The target is a LysR family transcriptional regulator from Pseudomonas sp. v388, possibly a single domain of it.

Target sequence: MSTVSVGGSESRQMPTFLKRVDLAKLIVFMTVFRERNVSTAALRLGVTQPAVSNCLRDLRHDFADDLFLRMQGMMKPTPKAEAIAAALLPGLEILSHAVMSFASPMWCQTLEIPCMERHGVR

Starting antibody Fv, with heavy (HC) and light (LC) chains each numbered sequentially: VH: QVQLQQPGAELVMPGASVKLSCKASGYTFTRYYMHWVKQRPGEGLEWIGEIHVGYEVTNDNQKFKGKATLTVDKSSSTAYMQLSSLTSEDSAVYYCARADIDNYLGNSMDYWGQGTSVTVSS VL: DIQMTQSPSSLSASLGGKVTITCKASQDINGNLAWYQHKPGKGPRLLIHYASTLQPGIPSRFSGSGSGRDYSFSISNLEPVDIATYYCLQDYSDTTFGAGTKLELK

Computed backbone of the complex, before any changes:
């Protein structure tokens, strides 16, 4: 049935979706998701806490959800944030692998990862 | 205009419970935290806890565990704090205050109620 | 639990003068500190968040600074309406008020 996709449906939808996706914001989201702390996420990303907070504000609007709840000094993901993170992680791994396969040897060494080796969103 | 309305006073018997109300208006109630703060006569401000109104998730000061229970009624835009097993130590002014989730995910209490004076009498 | 040591407990100052209040945290709170004004019979009012950011509508004669564990708050050009008790609050890992500083004019 879906064989109608001469040239592939991914090919037609990917450019439109990617124009709307801000990869930097998704990386901030995944970093806060992993660290459970805005200050630590900001440190990991080399940005200020307000910059992380502003990015999360934009994402809350985009996803129509608060994404993280303050709990005992930590950022607890909402159920929607958990679903988003689970959906994003495989995709970010694929993108990271694809980009890293063409990275210069110096770039791979600076990131302390082997070229051509897949890593999750840090 | 943002407003948080609290009853002015409550007179209660030792050993009883009281449920204090904080009626919110002028903003989207479910997009904020509600905090509760205690002040005994001649003493400073003491944080009791917070509730994320939308998700109804609480974060409580351990000192008030078993004493204070935070709830909300979204349909009436009202936050509640129930104080149980009242003693003279619970005689105080109790404030509600909202916090914007977008300022470090709820770190600033920007609007406050006028407080409810609770008197525990024998 | 993060302890906040607020100094001094009280102050007297003249109209038009400047006062400075300090708060020291028991650990690094990375700028997660706010300053509140509290007048009798009213709810507290947020003046400054994230150590130095003025809330909308708060006069520029109020200021805050600091980092790590050490924070300060200043009022310049004191006015009669500034008579109040001032509190710091940290919310880095939990939420803790300082003990307060009562400001009186003389």
């Amino acid at each position: 049935m879906s064989t109608v996709s001469v040239g592939g449906s991914e090919s037609r939808q990917m450019p439109t979706f990617l124009k709307r996706v801000d990869l930097a914001k998704l990386i901030v989201f995944m970093t806060v998701f992993r660290e459970r702390n805005v200050s630590t996420a900001a440190l990991r990303l080399g940005v200020t806490q307000p910059a992380v907070s502003n990015c999360l504000r934009d994402l809350r609007h985009d996803f129509a959800d608060d994404l993280f709840l303050r709990m005992q000094g930590m950022m607890k993901p909402t159920p929607k944030a958990e679903a988003i993170a689970a959906a994003l992680l495989p995709g970010l791994e694929i993108l990271s692998h694809a980009v890293m396969s063409f990275a210069s040897p110096m770039w791979c060494q600076t990131l302390e990862i082997p070229c051509m080796e897949r890593h999750g969103v840090r | 205009q943002v407003q948080l309305q609290q009853p002015g006073a409550e007179l209660v018997m030792p050993g009883a419970s009281v449920k204090l109300s904080c009626k919110a208006s002028g903003y989207t109630f479910t997009r904020y935290y509600m905090h509760w703060v205690k002040q005994r006569p001649g003493e400073g401000l003491e944080w009791i806890g917070e509730i994320h109104v939308g998700y109804e998730v609480t974060n409580d000061n351990q000192k008030f565990k078993g004493k204070a229970t935070l709830t909300v009624d979204k349909s009436s835009s009202t936050a509640y704090m129930q104080l149980s097993s009242l003693t003279s130590e619970d005689s105080a002014v109790y404030y509600c205050a909202r916090a914007d989730i977008d300022n470090y995910l709820g770190n600033s209490m920007d609007y406050w109620g006028q407080g409810t004076s609770v008197t525990v009498s024998s | 639990d993060i302890q906040m040591t607020q100094s001094p407990s009280s102050l007297s100052a003249s109209l038009g003068g400047k006062v400075t209040i300090t708060c020291k945290a028991s650990q690094d709170i990375n700028g997660n500190l706010a300053w509140y004004q509290h007048k009798p019979g009213k709810g507290p009012r947020l003046l400054i968040h994230y150590a130095s950011t003025l809330q909308p509508g708060i006069p520029s004669r109020f200021s805050g600074s600091g980092s790590g564990r050490d924070y300060s708050f200043s009022i310049s050009n004191l006015e009669p309406v500034d008579i109040a008790t001032y509190y710091c609050l940290q919310d880095y890992s939990d939420t803790t008020f300082g003990a307060g500083t009562k400001l009186e004019l003389k």

All structures here are modeled, and every statement about binding is a prediction drawn from them rather than a measurement.

The mutant containing LC Tyr50Ile, in CDR-L2, is predicted to bind far more loosely than the starting design. Tyr50 rests against Gln49 and Pro50 of the target, whereas the mutant yields no reliable pose. Aromatic rings stack well on proline, and a branched aliphatic side chain probably cannot supply the same flat face.

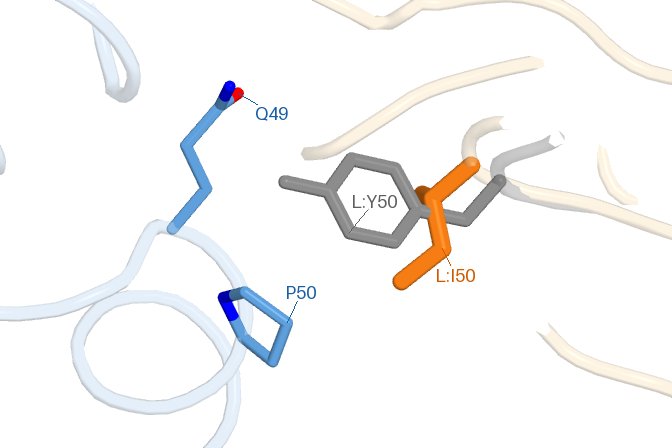
LC Tyr50Ile near target Gln49 and Pro50, with the old side chain in gray, the new one in orange and target residues in blue. Only one of the repeated predictions is pictured each time, with dashes for its possible hydrogen bonds; the discussion ignores those that don't recur across predictions.

HC Tyr104Thr, in CDR-H3, has a roughly neutral influence on predicted binding. Tyr104 packs against target Val38 and Ser53, and its backbone hydrogen-bonds to Ser53. Threonine keeps the Val38 contact, also hydrogen-bonds to Ser53 and touches target Met75. Its methyl and hydroxyl groups seem an adequate substitute, but without a gain the starting design remains the current lead.

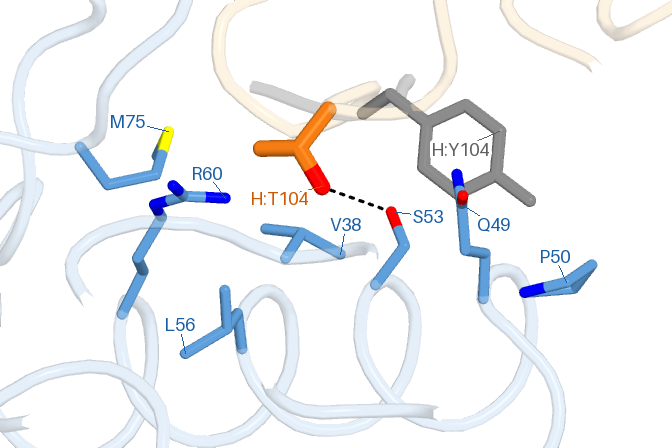
HC Tyr104Thr with target residues including Val38, Ser53 and Met75.

If the binder takes on LC Tyr50Asn, its engagement with the target will likely be impaired. The packing on target Gln49 and Pro50 again gives way to an uncertain pose. The setback is smaller than with isoleucine, but a short polar amide appears to be no replacement for the ring either.

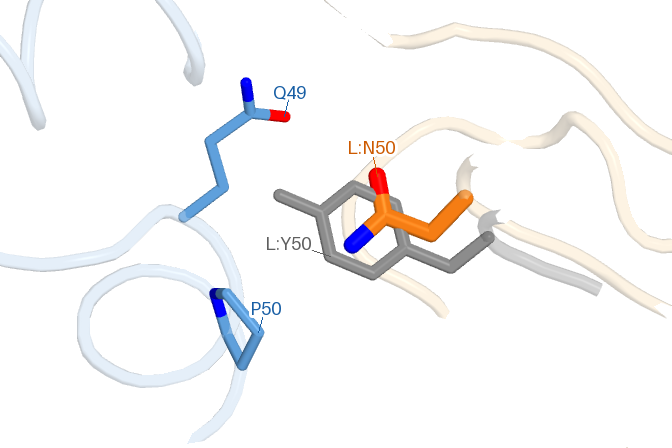
LC Tyr50Asn beside target Gln49 and Pro50.

If LC Ser93Glu is introduced into CDR-L3, binding is expected to stay about the same. Ser93 only grazes target Gln72 and Gly73. Glu93 hydrogen-bonds to Gly73, but backbone to backbone, which makes no use of its charge. Elsewhere, LC Asn30 gains a hydrogen bond to target Ser39, while packing is lost between HC Asn59 and target Gln72 and between LC Asp91 and target Arg70. These shifts may cancel out, and the mutation is not kept.

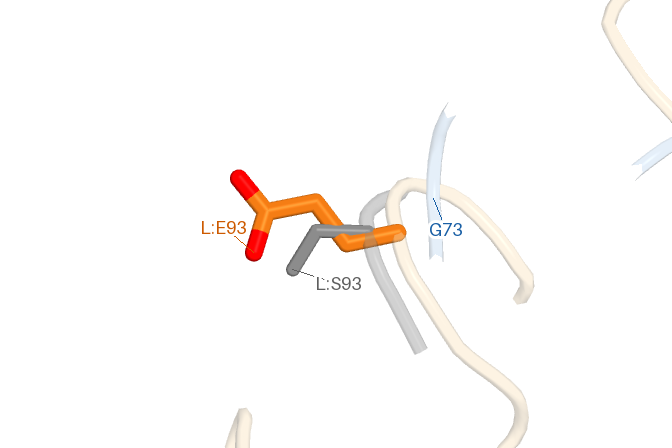
LC Ser93Glu next to target Gly73.

The mutant containing HC Arg31Ala, in CDR-H1, is predicted to bind more loosely than the current lead. Arg31 forms a salt bridge with target Asp66, and with alanine the complex cannot be modeled with confidence. Removing a positive charge beside this acidic residue is a plausible cause.

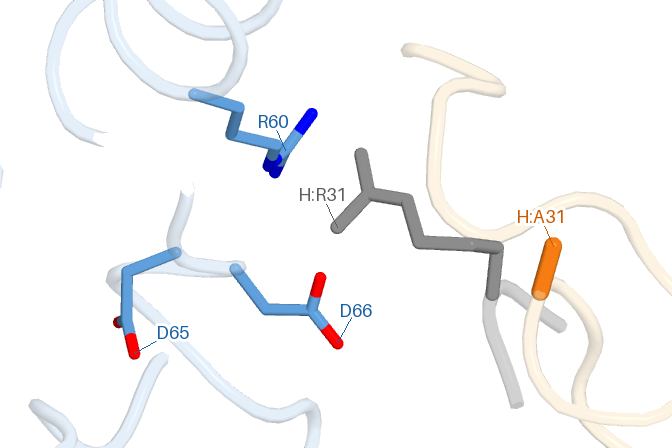
HC Arg31Ala with target Arg60, Asp65 and Asp66.

HC Tyr55Val, in CDR-H2, strongly disfavors binding in the model. Tyr55 hydrogen-bonds to target Asp65 and lies against Asp66, Leu69 and Thr78, a mixed surface suited to a ring with a polar tip. Valine has neither the reach nor the hydroxyl, and no dependable pose emerges.

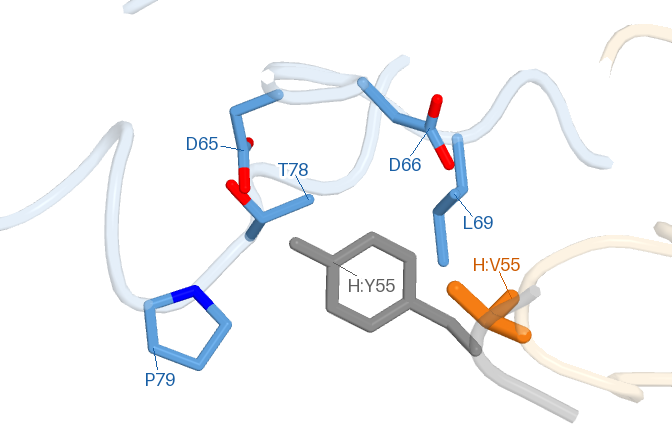
HC Tyr55Val among target Asp65, Asp66, Leu69, Thr78 and Pro79.

With HC Tyr55Leu, engagement with the target will likely be severely impaired. Leucine is longer than valine, yet it also gives no trustworthy pose in place of tyrosine's contacts around target Asp65 and Leu69. Hydrophobic bulk alone seems insufficient, although these mutants do not separate the value of the ring from that of the hydroxyl.

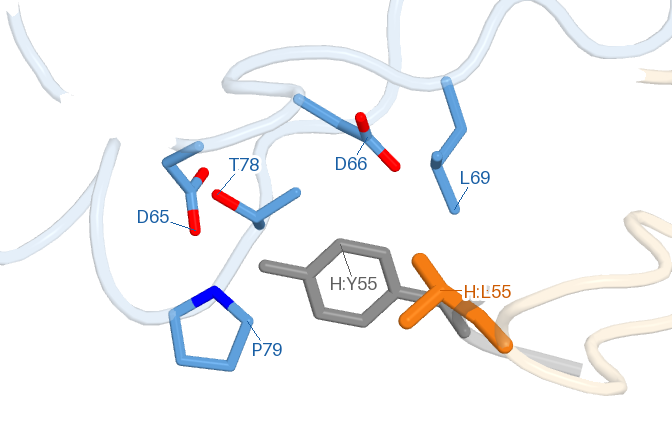
HC Tyr55Leu among target Asp65, Asp66, Leu69, Thr78 and Pro79.

If HC Ile101Thr is introduced into CDR-H3, binding is predicted to improve. Ile101 presses a nonpolar side chain against the charged Asp66 of the target. Thr101 instead hydrogen-bonds to target Arg60 through both backbone and side chain, so a small, neutral, polar residue appears to fit these charged surroundings better. The gain comes despite the loss of the salt bridge from HC Arg31 to Asp66, which is evidently dispensable in this setting. This mutant becomes the current lead.

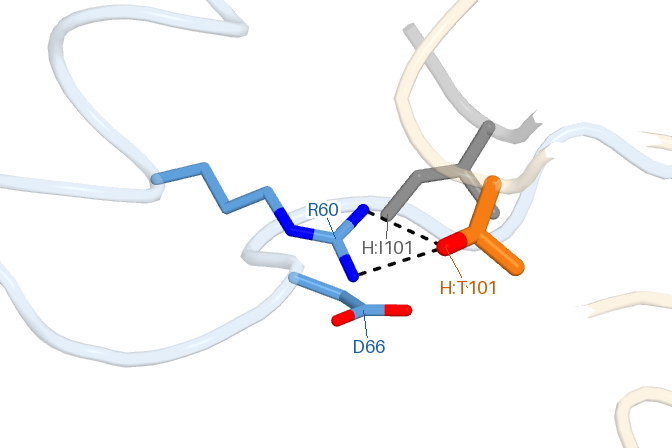
HC Ile101Thr with target Arg60 and Asp66.

The mutant containing HC Tyr55Leu, now built on the Thr101 lead, is predicted to bind far more loosely than that lead. Tyr55 still bonds to target Asp65 and covers Asp66, Leu69 and Thr78, and leucine once more leaves the pose unresolved. The new bonds in CDR-H3 apparently cannot compensate.

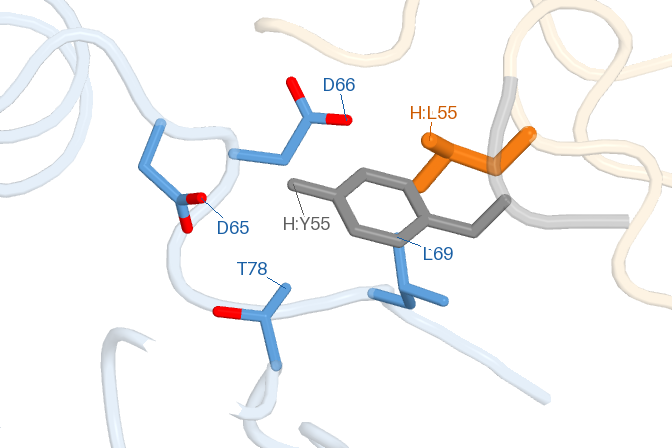
HC Tyr55Leu with target Asp65, Asp66, Leu69 and Thr78.

LC Asn30His, in CDR-L1, favors binding in the model. Asn30 hydrogen-bonds through its backbone to target Gln49. Histidine retains that bond and also packs against target Ser39. The added surface of the imidazole ring may explain the gain, even though a salt bridge that LC Asp91 makes to target Arg70 in the Thr101 lead drops out. His30 joins Thr101 in the current lead.

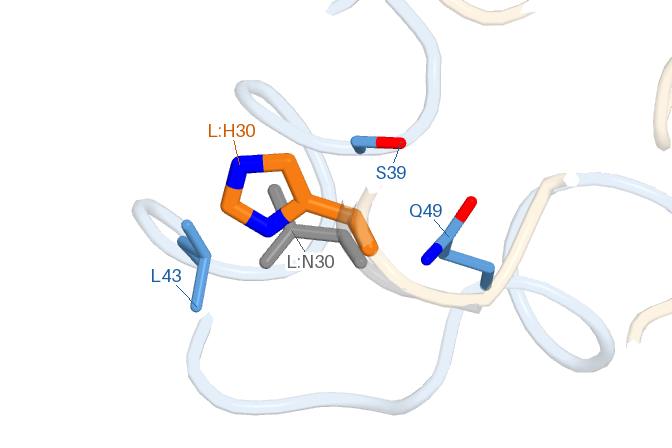
LC Asn30His near target Ser39, Leu43 and Gln49.

If the binder takes on HC Gly106Asp, in CDR-H3, its engagement with the target will likely be greatly enhanced. The backbone of Gly106 hydrogen-bonds to target Arg70, whereas Asp106 hardly contacts that residue. Next door, HC Leu105 trades packing on target Ser53 for a backbone hydrogen bond to it, and HC Tyr33 stops packing on Arg70. These contacts do not account for so large a gain. Replacing glycine may steady the loop, or the negative charge may attract Arg70 from a distance. Asp106 is carried forward into the current lead.

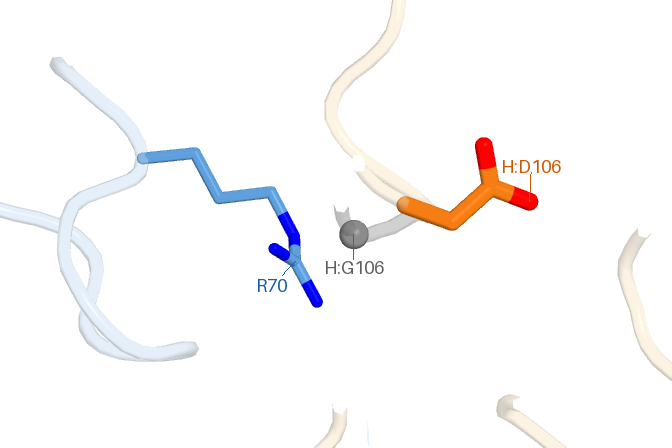
HC Gly106Asp beside target Arg70.

If LC Tyr50Val is introduced, binding is expected to weaken sharply. Tyrosine's packing on target Gln49 and Pro50 disappears, and valine makes no lasting contact with the target. LC Asn32 also loses its hydrogen bond to Gln49, and HC Leu105 reverts from bonding with target Ser53 to packing on it. Taken with the isoleucine and asparagine mutants, this suggests that the large ring helps hold the neighboring contacts in place.

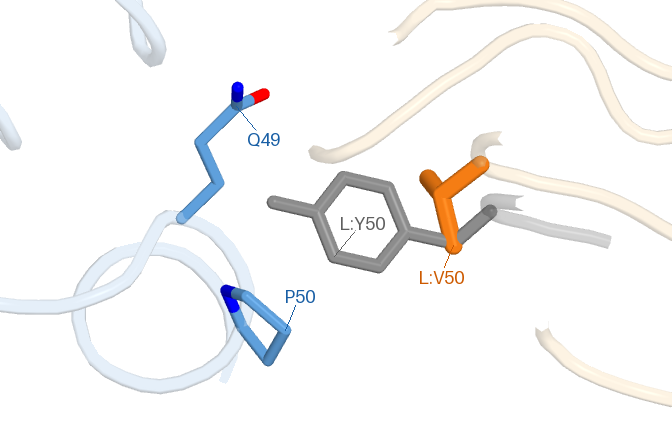
LC Tyr50Val beside target Gln49 and Pro50.

The mutant containing HC Val57Ala, in CDR-H2, is predicted to bind about as tightly as the current lead. Val57 packs against target Leu69 and Met71, which alanine only brushes. This hydrophobic contact therefore seems to contribute little, unlike the contacts of nearby HC Tyr55. Valine stays.

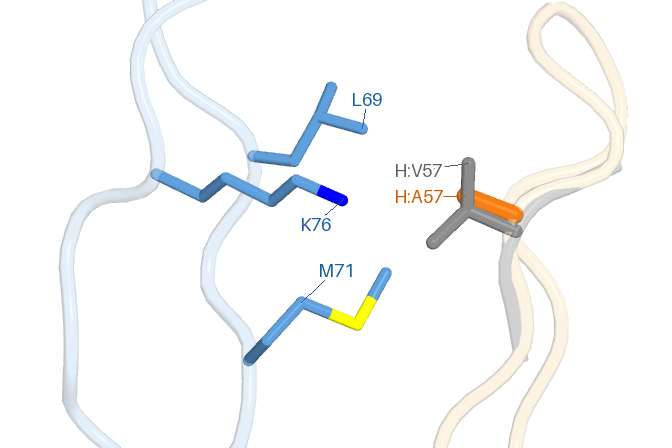
HC Val57Ala with target Leu69, Met71 and Lys76.

HC Asn107Ser, in CDR-H3, has little influence on predicted binding. Asparagine and serine both hydrogen-bond to target Arg70, so either small polar side chain appears able to do the job. The current lead keeps Asn107.

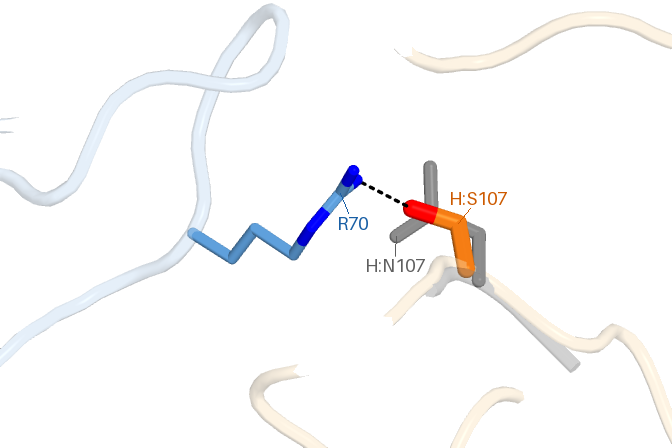
HC Asn107Ser next to target Arg70.

With HC Thr101Glu, engagement with the target will likely be badly impaired. In place of threonine's hydrogen bonds to target Arg60, glutamate packs on that residue and forms a salt bridge with it, but also brings its negative charge close to target Asp66. CDR-H2 shifts too: HC His52 loses its hydrogen bond to Asp66, HC Tyr55 switches its bond from Asp65 to Asp66, and HC Val57 comes off target Leu69. Repulsion and this disturbance probably outweigh the salt bridge, so Thr101 is retained.

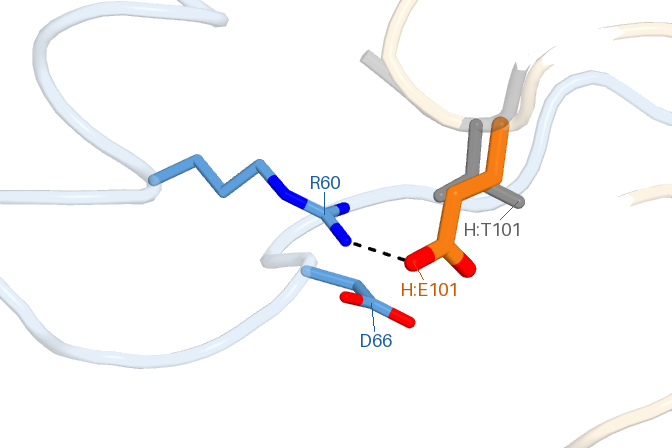
HC Thr101Glu with target Arg60 and Asp66.

The best design overall combines HC Ile101Thr, LC Asn30His and HC Gly106Asp. It has a confidently modeled interface and is predicted to bind far better than the starting design.

Final sequence: VH: QVQLQQPGAELVMPGASVKLSCKASGYTFTRYYMHWVKQRPGEGLEWIGEIHVGYEVTNDNQKFKGKATLTVDKSSSTAYMQLSSLTSEDSAVYYCARADTDNYLDNSMDYWGQGTSVTVSS VL: DIQMTQSPSSLSASLGGKVTITCKASQDIHGNLAWYQHKPGKGPRLLIHYASTLQPGIPSRFSGSGSGRDYSFSISNLEPVDIATYYCLQDYSDTTFGAGTKLELK

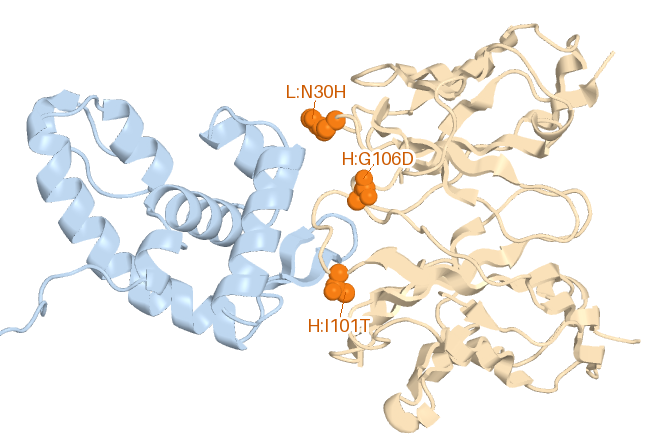
The whole final complex, with the target in pale blue, the binder in pale orange and the side chains that differ from the start as orange spheres.

For this target, the predictions favor a tyrosine at LC 50 against target Gln49 and Pro50, and another at HC 55 bonding to target Asp65 while covering Asp66, Leu69 and Thr78. Between target Arg60 and Asp66, HC 101 does best as a small, neutral hydrogen-bonding residue, threonine. Aspartate is favored over glycine at HC 106 and histidine over asparagine at LC 30, although the reasons are uncertain and the His30 contact with target Ser39 is absent from the final model. Salt bridges from HC Asp102 to target Arg60 and from LC Asp91 to target Arg70 also feature in that model, but neither position is tested by mutation.

There is some latitude elsewhere, with alanine tolerated at HC 57, threonine at HC 104, serine at HC 107 and glutamate at LC 93, each in the lead of its time. The predictions argue against swapping LC Tyr50 or HC Tyr55 for smaller nonaromatic residues, and against a negative charge at HC 101, where reaching for target Arg60 also means approaching Asp66. Alanine at HC 31 is disfavored in the starting design, though Arg31 ends up near the like-charged target Arg60, leaving its value in the final design open.